# A helical minibinder on a DUF1822 domain-containing protein

The binder covers a mostly helical surface of its target, a DUF1822 domain-containing protein from Cyanophyceae, where aromatic side chains lie among charged and polar ones. All structures and outcomes here come from computer prediction, with nothing measured in an assay.

Target: MSESNLSPTKLLPANENIEKLLWLFGFRIDPGTEEPNLYTLIAYGERELPLVVGGQLVFFTRPELAINALQLCGIDVSELGTPPSEIDAICDVAETLYLLDAEDVDESDTILDCLNALFDLVKATSIPMPTEYKRVLYAFADYLNFEQEFAGFFAEEDIQRSEIVNAILWCVGAISAKSKLLT

Starting binder, which has two helices: SLEEILELIAKEINKLQKVRRLLRYNIEDLREEEEIDEEEIEKLEAKVSVVQNKIDVLQDLYEEVEAEQ

This is the structural model for those sequences.
């Protein structure tokens, strides 16, 4: 199947309201650095569509490889504009895991952005997320989005921090298993 | 300034779109279960409707503020 998530019919670029067509995502997995370790492209539309070729997500080690990644997927860059050379968003797995271990978490946007990106990417893998992992991640995201107080989630919801951590690590593993790396 | 107001509106719209996306994923996953929890789906759909209404109002406000420039 040559179904790229970035096919022309899924990337209707006529809308100039308030958003870019292509987003350069950085992934920070190594807590020893402040810079992302890996990059990918996600197209904006009604939903975010990760860059896929041959059933695999495409990651690259440097931002300047974005054009090569689009060409690998058979996408005409003249129709989509030049991909940005600067990171538009970060899936900060390292920081998210650090915040989950902290008592005074005031960075729910960092965690929510990471969860959104992980869900988008896992969906693109076609690997079904285990029910228990979905349950805990959806519950956590809902709490962060809709409750006015973030304290006490782990005490009040009968969900342990390790359950959230395990679910996030599973997502990273699933994404890694269904990815190809462009160097 | 009006530009600062536009930036705040756009940022809030973007946040609400992210909330809506996760809610829709959750609903999709629930509909794929062997035992479908209709009550939970109805609760999530109500949340989607509220979030969508907020997006619509903010989009309209964005256009009105933009027209004042």

Each mutant carries substitutions in the template, the best binder so far, and is compared with it.

## The middle of the first helix

Binder Lys18 forms a salt bridge with target Asp113, binder Arg21 pairs with target Glu48 and Asp120, and binder Leu22 rests on target Asn116 and Phe119. Does K18R+R21P+L22Q loosen the binder's hold?

Yes, the predicted hold is reduced. Arg18 keeps its salt bridge and Gln22 hydrogen-bonds to target Asn116 and Asn145, but Pro21 cannot pair with either acid, and the binder shifts. Proline also disrupts helices, making it a suspect, though the three effects cannot be separated.

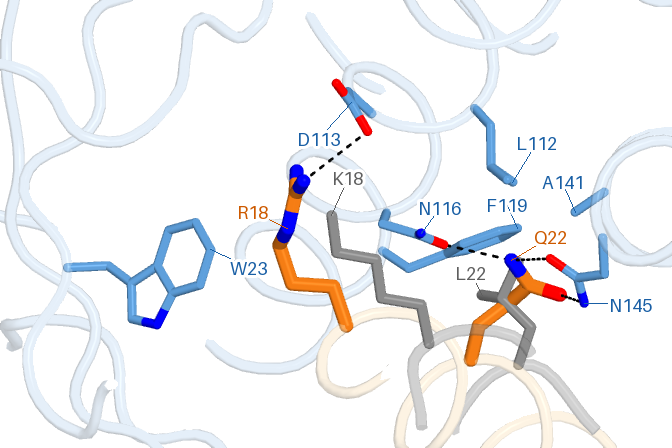
L22Q and K18R near target Trp23, Asp113, Asn116, Phe119 and Asn145, with old side chains gray, new ones orange and target residues blue. Dashes in these pictures mark polar contacts in a single prediction; a bond that most other predictions lack is treated as absent in the text.

Does L22V, shortening the binder side chain that lies on target Asn116 and Phe119, give the target a stronger partner?

No, a weaker one is predicted. Val22 touches both residues and target Tyr138 too, but the binder moves, and its Val19 and Leu23 leave target Phe146. Leucine's length and shape probably seat the helix better.

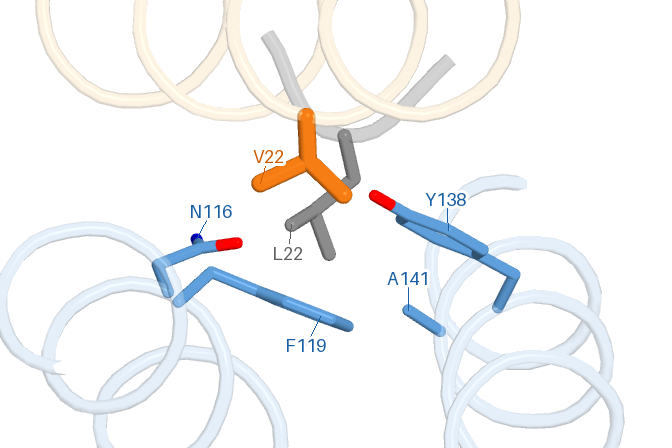
L22V beside target Asn116, Phe119, Tyr138 and Ala141.

Binder Ile13 touches target Ile18, while binder Arg21 holds its salt bridges and Leu22 covers target Phe119. Would you call I13L+R21M+L22F a stronger or weaker binder?

Much weaker, by prediction. No reliable binding arrangement emerges, so the contacts offer no explanation. The lost charge at 21 and the bulky ring at 22 are both plausible causes.

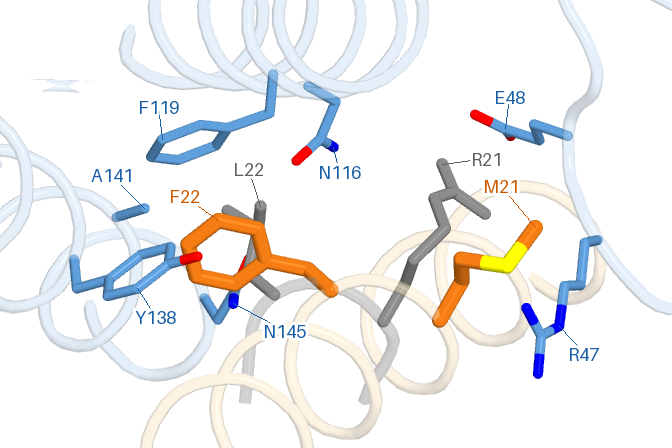
L22F and R21M near target Glu48, Asn116, Phe119 and Tyr138.

## Around the target's Tyr138 and Asn145

Binder Tyr25 nestles against target Phe119, Lys123 and Tyr138 and hydrogen-bonds to Asp120. Binder Ile13 touches target Ile18, and binder Glu33, in the loop, has no lasting contact. Does I13V+Y25D+E33Y damage binding?

It does; predicted binding suffers badly. Asp25 pairs with target Lys123 but abandons Phe119 and Asp120. Val13 only grazes target Leu11, Tyr33 meets target Thr131, and the binder's salt bridges to Asp113 and Asp120 disappear. Replacing a broad ring with a small acid beside an acidic target residue may account for much of this.

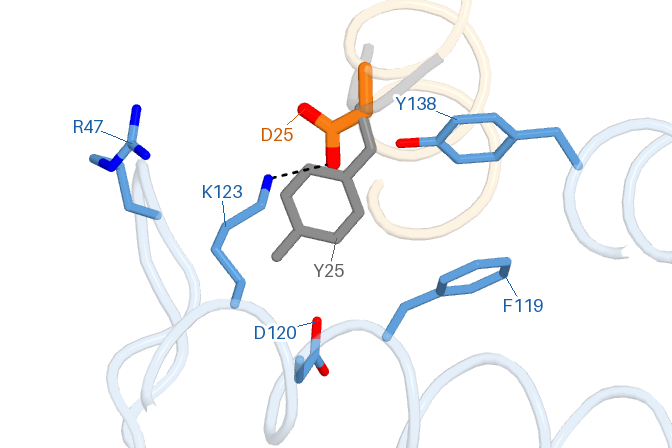
Y25D among target Phe119, Asp120, Lys123 and Tyr138.

Binder Leu22 and Tyr25 share target Phe119, while binder Glu33 has no regular partner. Would L22Q+Y25W+E33I make binding worse or better?

Far worse, in the model, which cannot place the mutant with confidence. Tryptophan is aromatic but larger than tyrosine and lacks its hydroxyl, and glutamine makes position 22 polar. Either could matter.

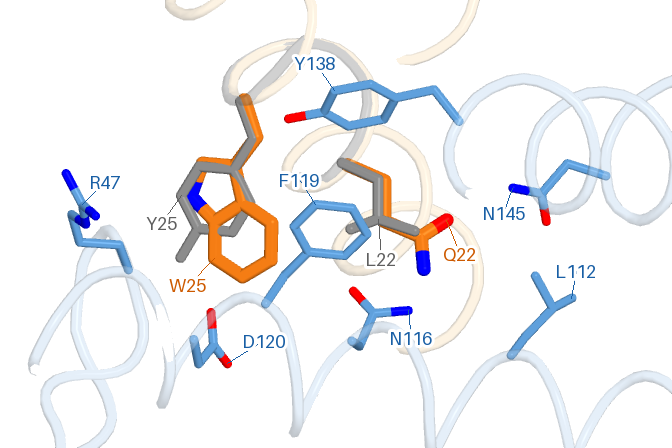
Y25W and L22Q, laid onto the template's pose, near target Asn116, Phe119, Asp120 and Tyr138.

Binder Val19 lies against target Asn145 and Phe146, binder Asn26 touches target Tyr138 with a hydrogen bond involving backbone, and binder Gln59 brushes target Ile18. Suppose someone swaps in V19S+N26I+Q59V. Is that an upgrade?

No, a large predicted downgrade. Ser19 hydrogen-bonds to Asn145, Ile26 touches Tyr138 without the hydrogen bond, and Val59 has no steady partner. Binder Tyr25 also loses its bonds to Asp120 and Tyr138. That disturbance may explain the result, but no single substitution can be blamed.

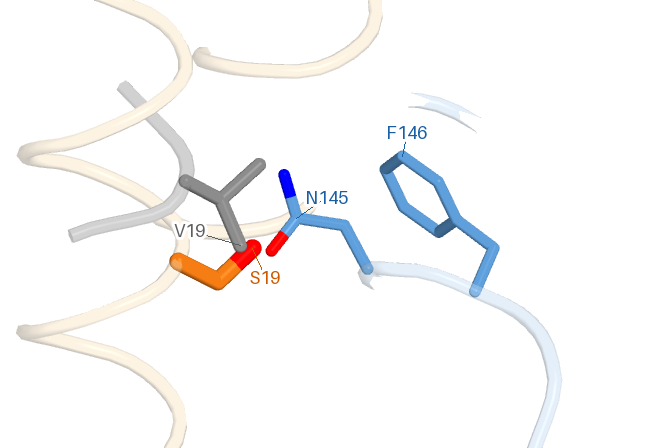
V19S beside target Asn145 and Phe146.

Does V19A alone, trimming the binder side chain that meets target Asn145 and Phe146, reduce the hold?

No, the computed hold becomes firmer. Ala19 touches only Asn145, and a shift brings binder Gln17 against target Leu12. Alanine favors helices and may let this one settle more comfortably. Serine is small too, but it is polar and came with other changes. V19A joins the template.

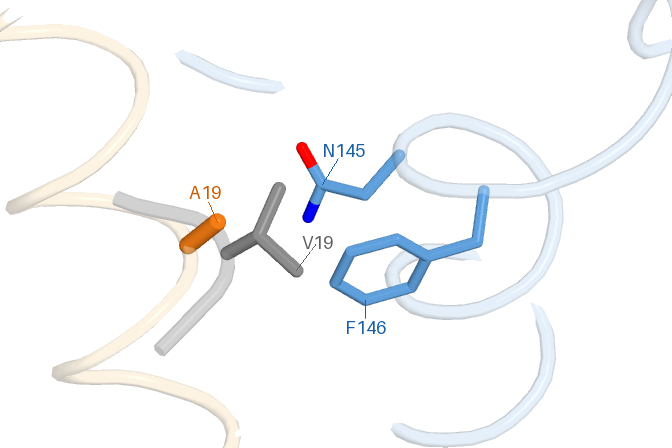
V19A beside target Asn145 and Phe146.

Binder Ala10 touches target Thr9, binder Leu22 sits on target Asn116 and Phe119, and binder Asn26 bonds to target Tyr138. Does A10E+L22Q+N26K make a stronger partner?

No, a far weaker one is expected, with no dependable placement on the target. The cause is unresolved, although another loss of leucine at 22 fits the earlier results.

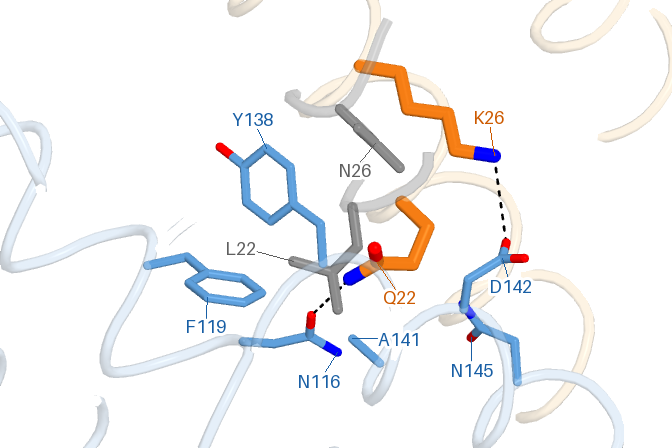
L22Q and N26K near target Asn116, Phe119, Tyr138 and Asp142.

N26H changes only the binder residue that leans on and hydrogen-bonds to target Tyr138. Is the result stronger or weaker?

Neither; predicted binding is comparable. His26 preserves both interactions, while binder Gln17 slips off target Leu12. Histidine, which like asparagine can donate and accept hydrogen bonds, seems an adequate stand-in. The template keeps Asn26.

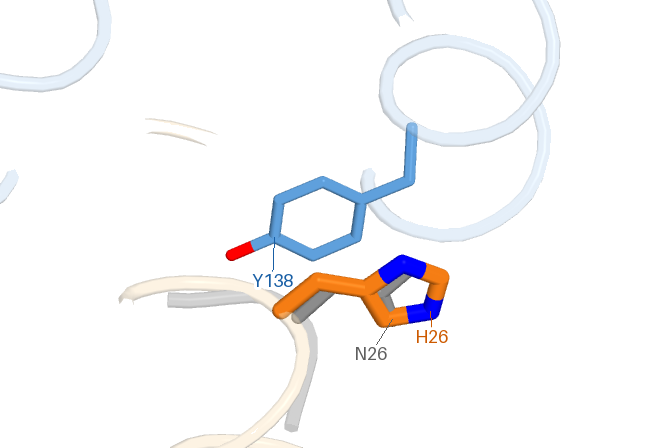
N26H beside target Tyr138.

## Along the flanks of the interface

Binder Ile13 now touches target Leu11, binder Leu23 lies on target Phe146, and binder Asn26 meets target Tyr138. Does I13L+L23M+N26D harm binding?

It does, severely, according to the prediction. With no trustworthy complex to inspect, the reason is uncertain. Asp26 might be repelled by target Asp142, and flexible methionine might cover Phe146 less well.

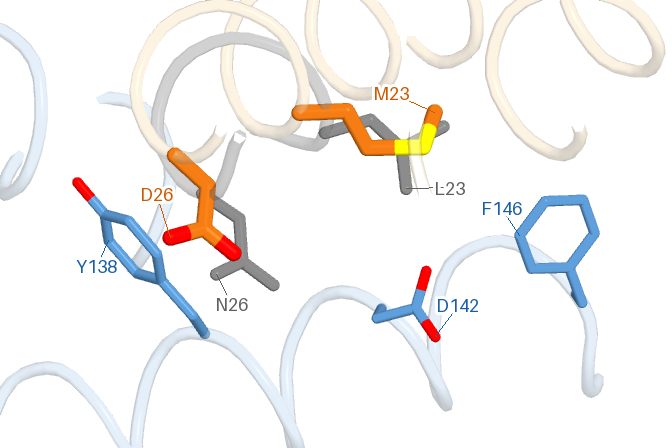
N26D and L23M near target Tyr138, Asp142 and Phe146.

Binder Gln59, on the second helix, rests against target Ala14. Would Q59Y make binding worse or better?

Neither, as modelled. Tyr59 touches target Ile18 instead, and binder Gln17 loses target Leu12. This peripheral position appears to trade one modest contact for another, and the template stays as it is.

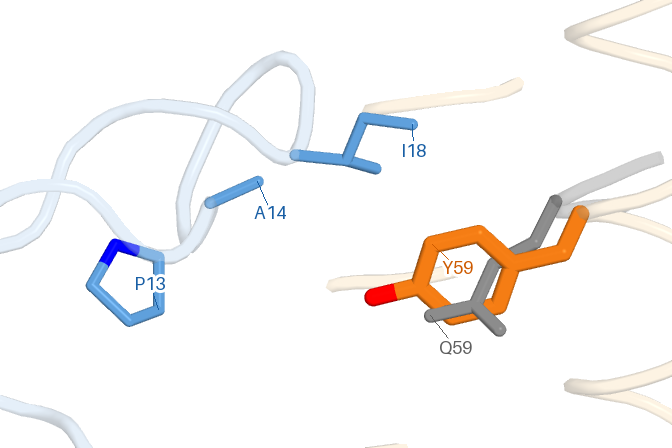
Q59Y near target Pro13, Ala14 and Ile18.

Binder Lys15 and Lys18 pair with target Asp109 and Asp113, respectively, and binder Tyr25 spans target Phe119, Asp120, Lys123 and Tyr138. Is K15Y+K18R+Y25Q an upgrade?

No, the prediction is a steep downgrade, and the binder's position becomes uncertain. Losing the charge at 15 or the ring at 25 could be responsible, but neither change is isolated.

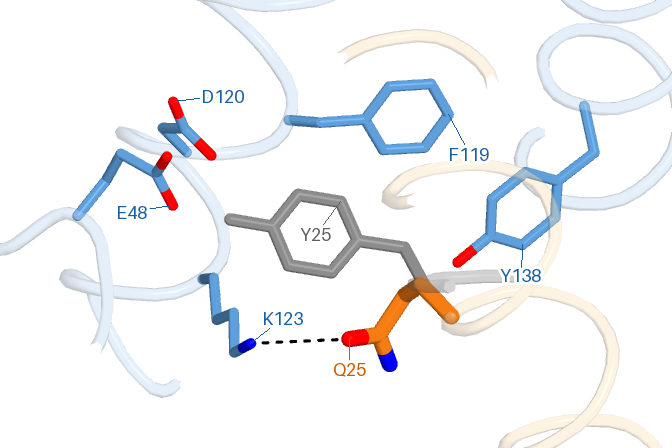
Y25Q among target Phe119, Asp120, Lys123 and Tyr138.

Binder Asn14 hydrogen-bonds to the backbone of target Lys10, binder Gln17 touches target Leu12, and binder Asn26 bonds to target Tyr138. Does N14I+Q17R+N26H weaken the hold?

No, the predicted hold tightens. Ile14 settles on target Trp23, Arg17 finds no lasting partner, and His26 retains the Tyr138 interactions. Since N26H alone made little difference, the new hydrophobic contact with Trp23 is an attractive explanation, though unproven. All three substitutions enter the template.

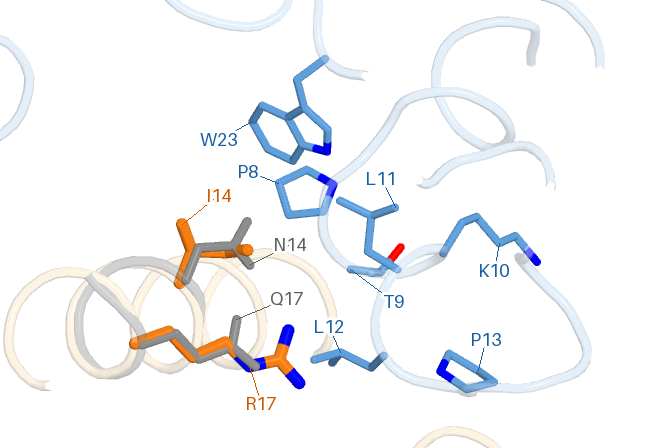
N14I and Q17R near target Lys10, Leu11, Leu12 and Trp23.

## The target's Phe119 and Phe146

L22R puts a long, charged side chain where the binder's leucine meets target Asn116 and Phe119. Does the target gain a stronger partner?

No, a much weaker one is predicted. Arg22 hydrogen-bonds to Asn116 and still touches Phe119, but the binder shifts and its Lys18 loses the salt bridge to target Asp113. As with valine, keeping the local contacts is not enough; leucine's fit seems to position the neighboring residues.

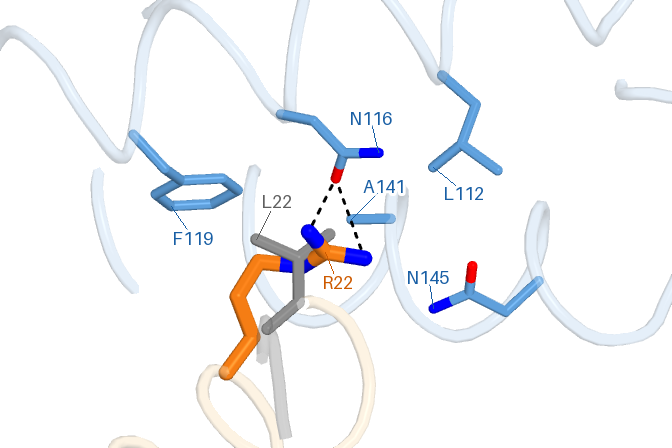
L22R near target Leu112, Asn116, Phe119 and Asn145.

Binder Val51, on the second helix, touches target Phe146. Would V51M give a stronger or weaker binder?

Weaker, in the calculation. Met51 still reaches Phe146, but binder Leu23 no longer does. At target Asn116, binder Lys18 loses a hydrogen bond and Arg21 gains one. The longer methionine may crowd Leu23 away from the ring, and the template keeps valine.

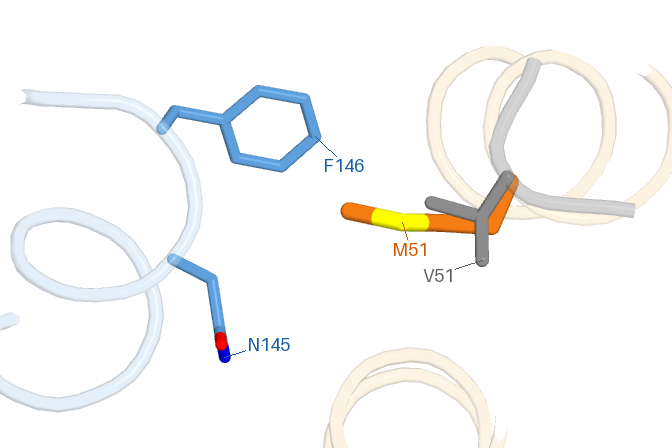
V51M beside target Asn145 and Phe146.

## The whole interface

The best design is N14I+Q17R+V19A+N26H. It is predicted to bind far better than the starting binder, with a confidently modelled interface.

Final binder: SLEEILELIAKEIIKLRKARRLLRYHIEDLREEEEIDEEEIEKLEAKVSVVQNKIDVLQDLYEEVEAEQ

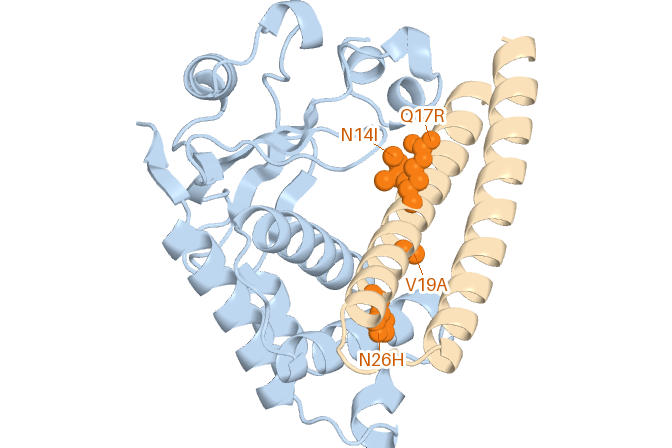
The final complex, with the target pale blue, the binder pale orange and side chains that differ from the start as orange spheres.

The predictions favor a binder centered on Leu22 and Tyr25, which together cover target Phe119. Leucine at 22 outperforms both valine and arginine. Tyrosine at 25 offers a ring for packing and a hydroxyl suited to target Asp120, though its replacements appear only in combinations.

Around this center, the favored design matches the target's charges. Binder Lys15, Lys18 and Arg21 face target Asp109, Asp113 and the Glu48/Asp120 pair, respectively. Binder Lys47 meets target Asp142, and binder Glu28 and Asp29 meet target Lys123.

On the flanks, the predictions favor small alanine at 19 against target Asn145, asparagine or histidine at 26 against target Tyr138, and Leu23 with compact Val51 on target Phe146. Hydrophobic Ile14 on target Trp23 is a likely asset, while position 59 accepts glutamine or tyrosine. They argue against changing the size or polarity of residue 22, lengthening residue 51 and, less certainly, removing the ring at 25 or the positive charges along the first helix.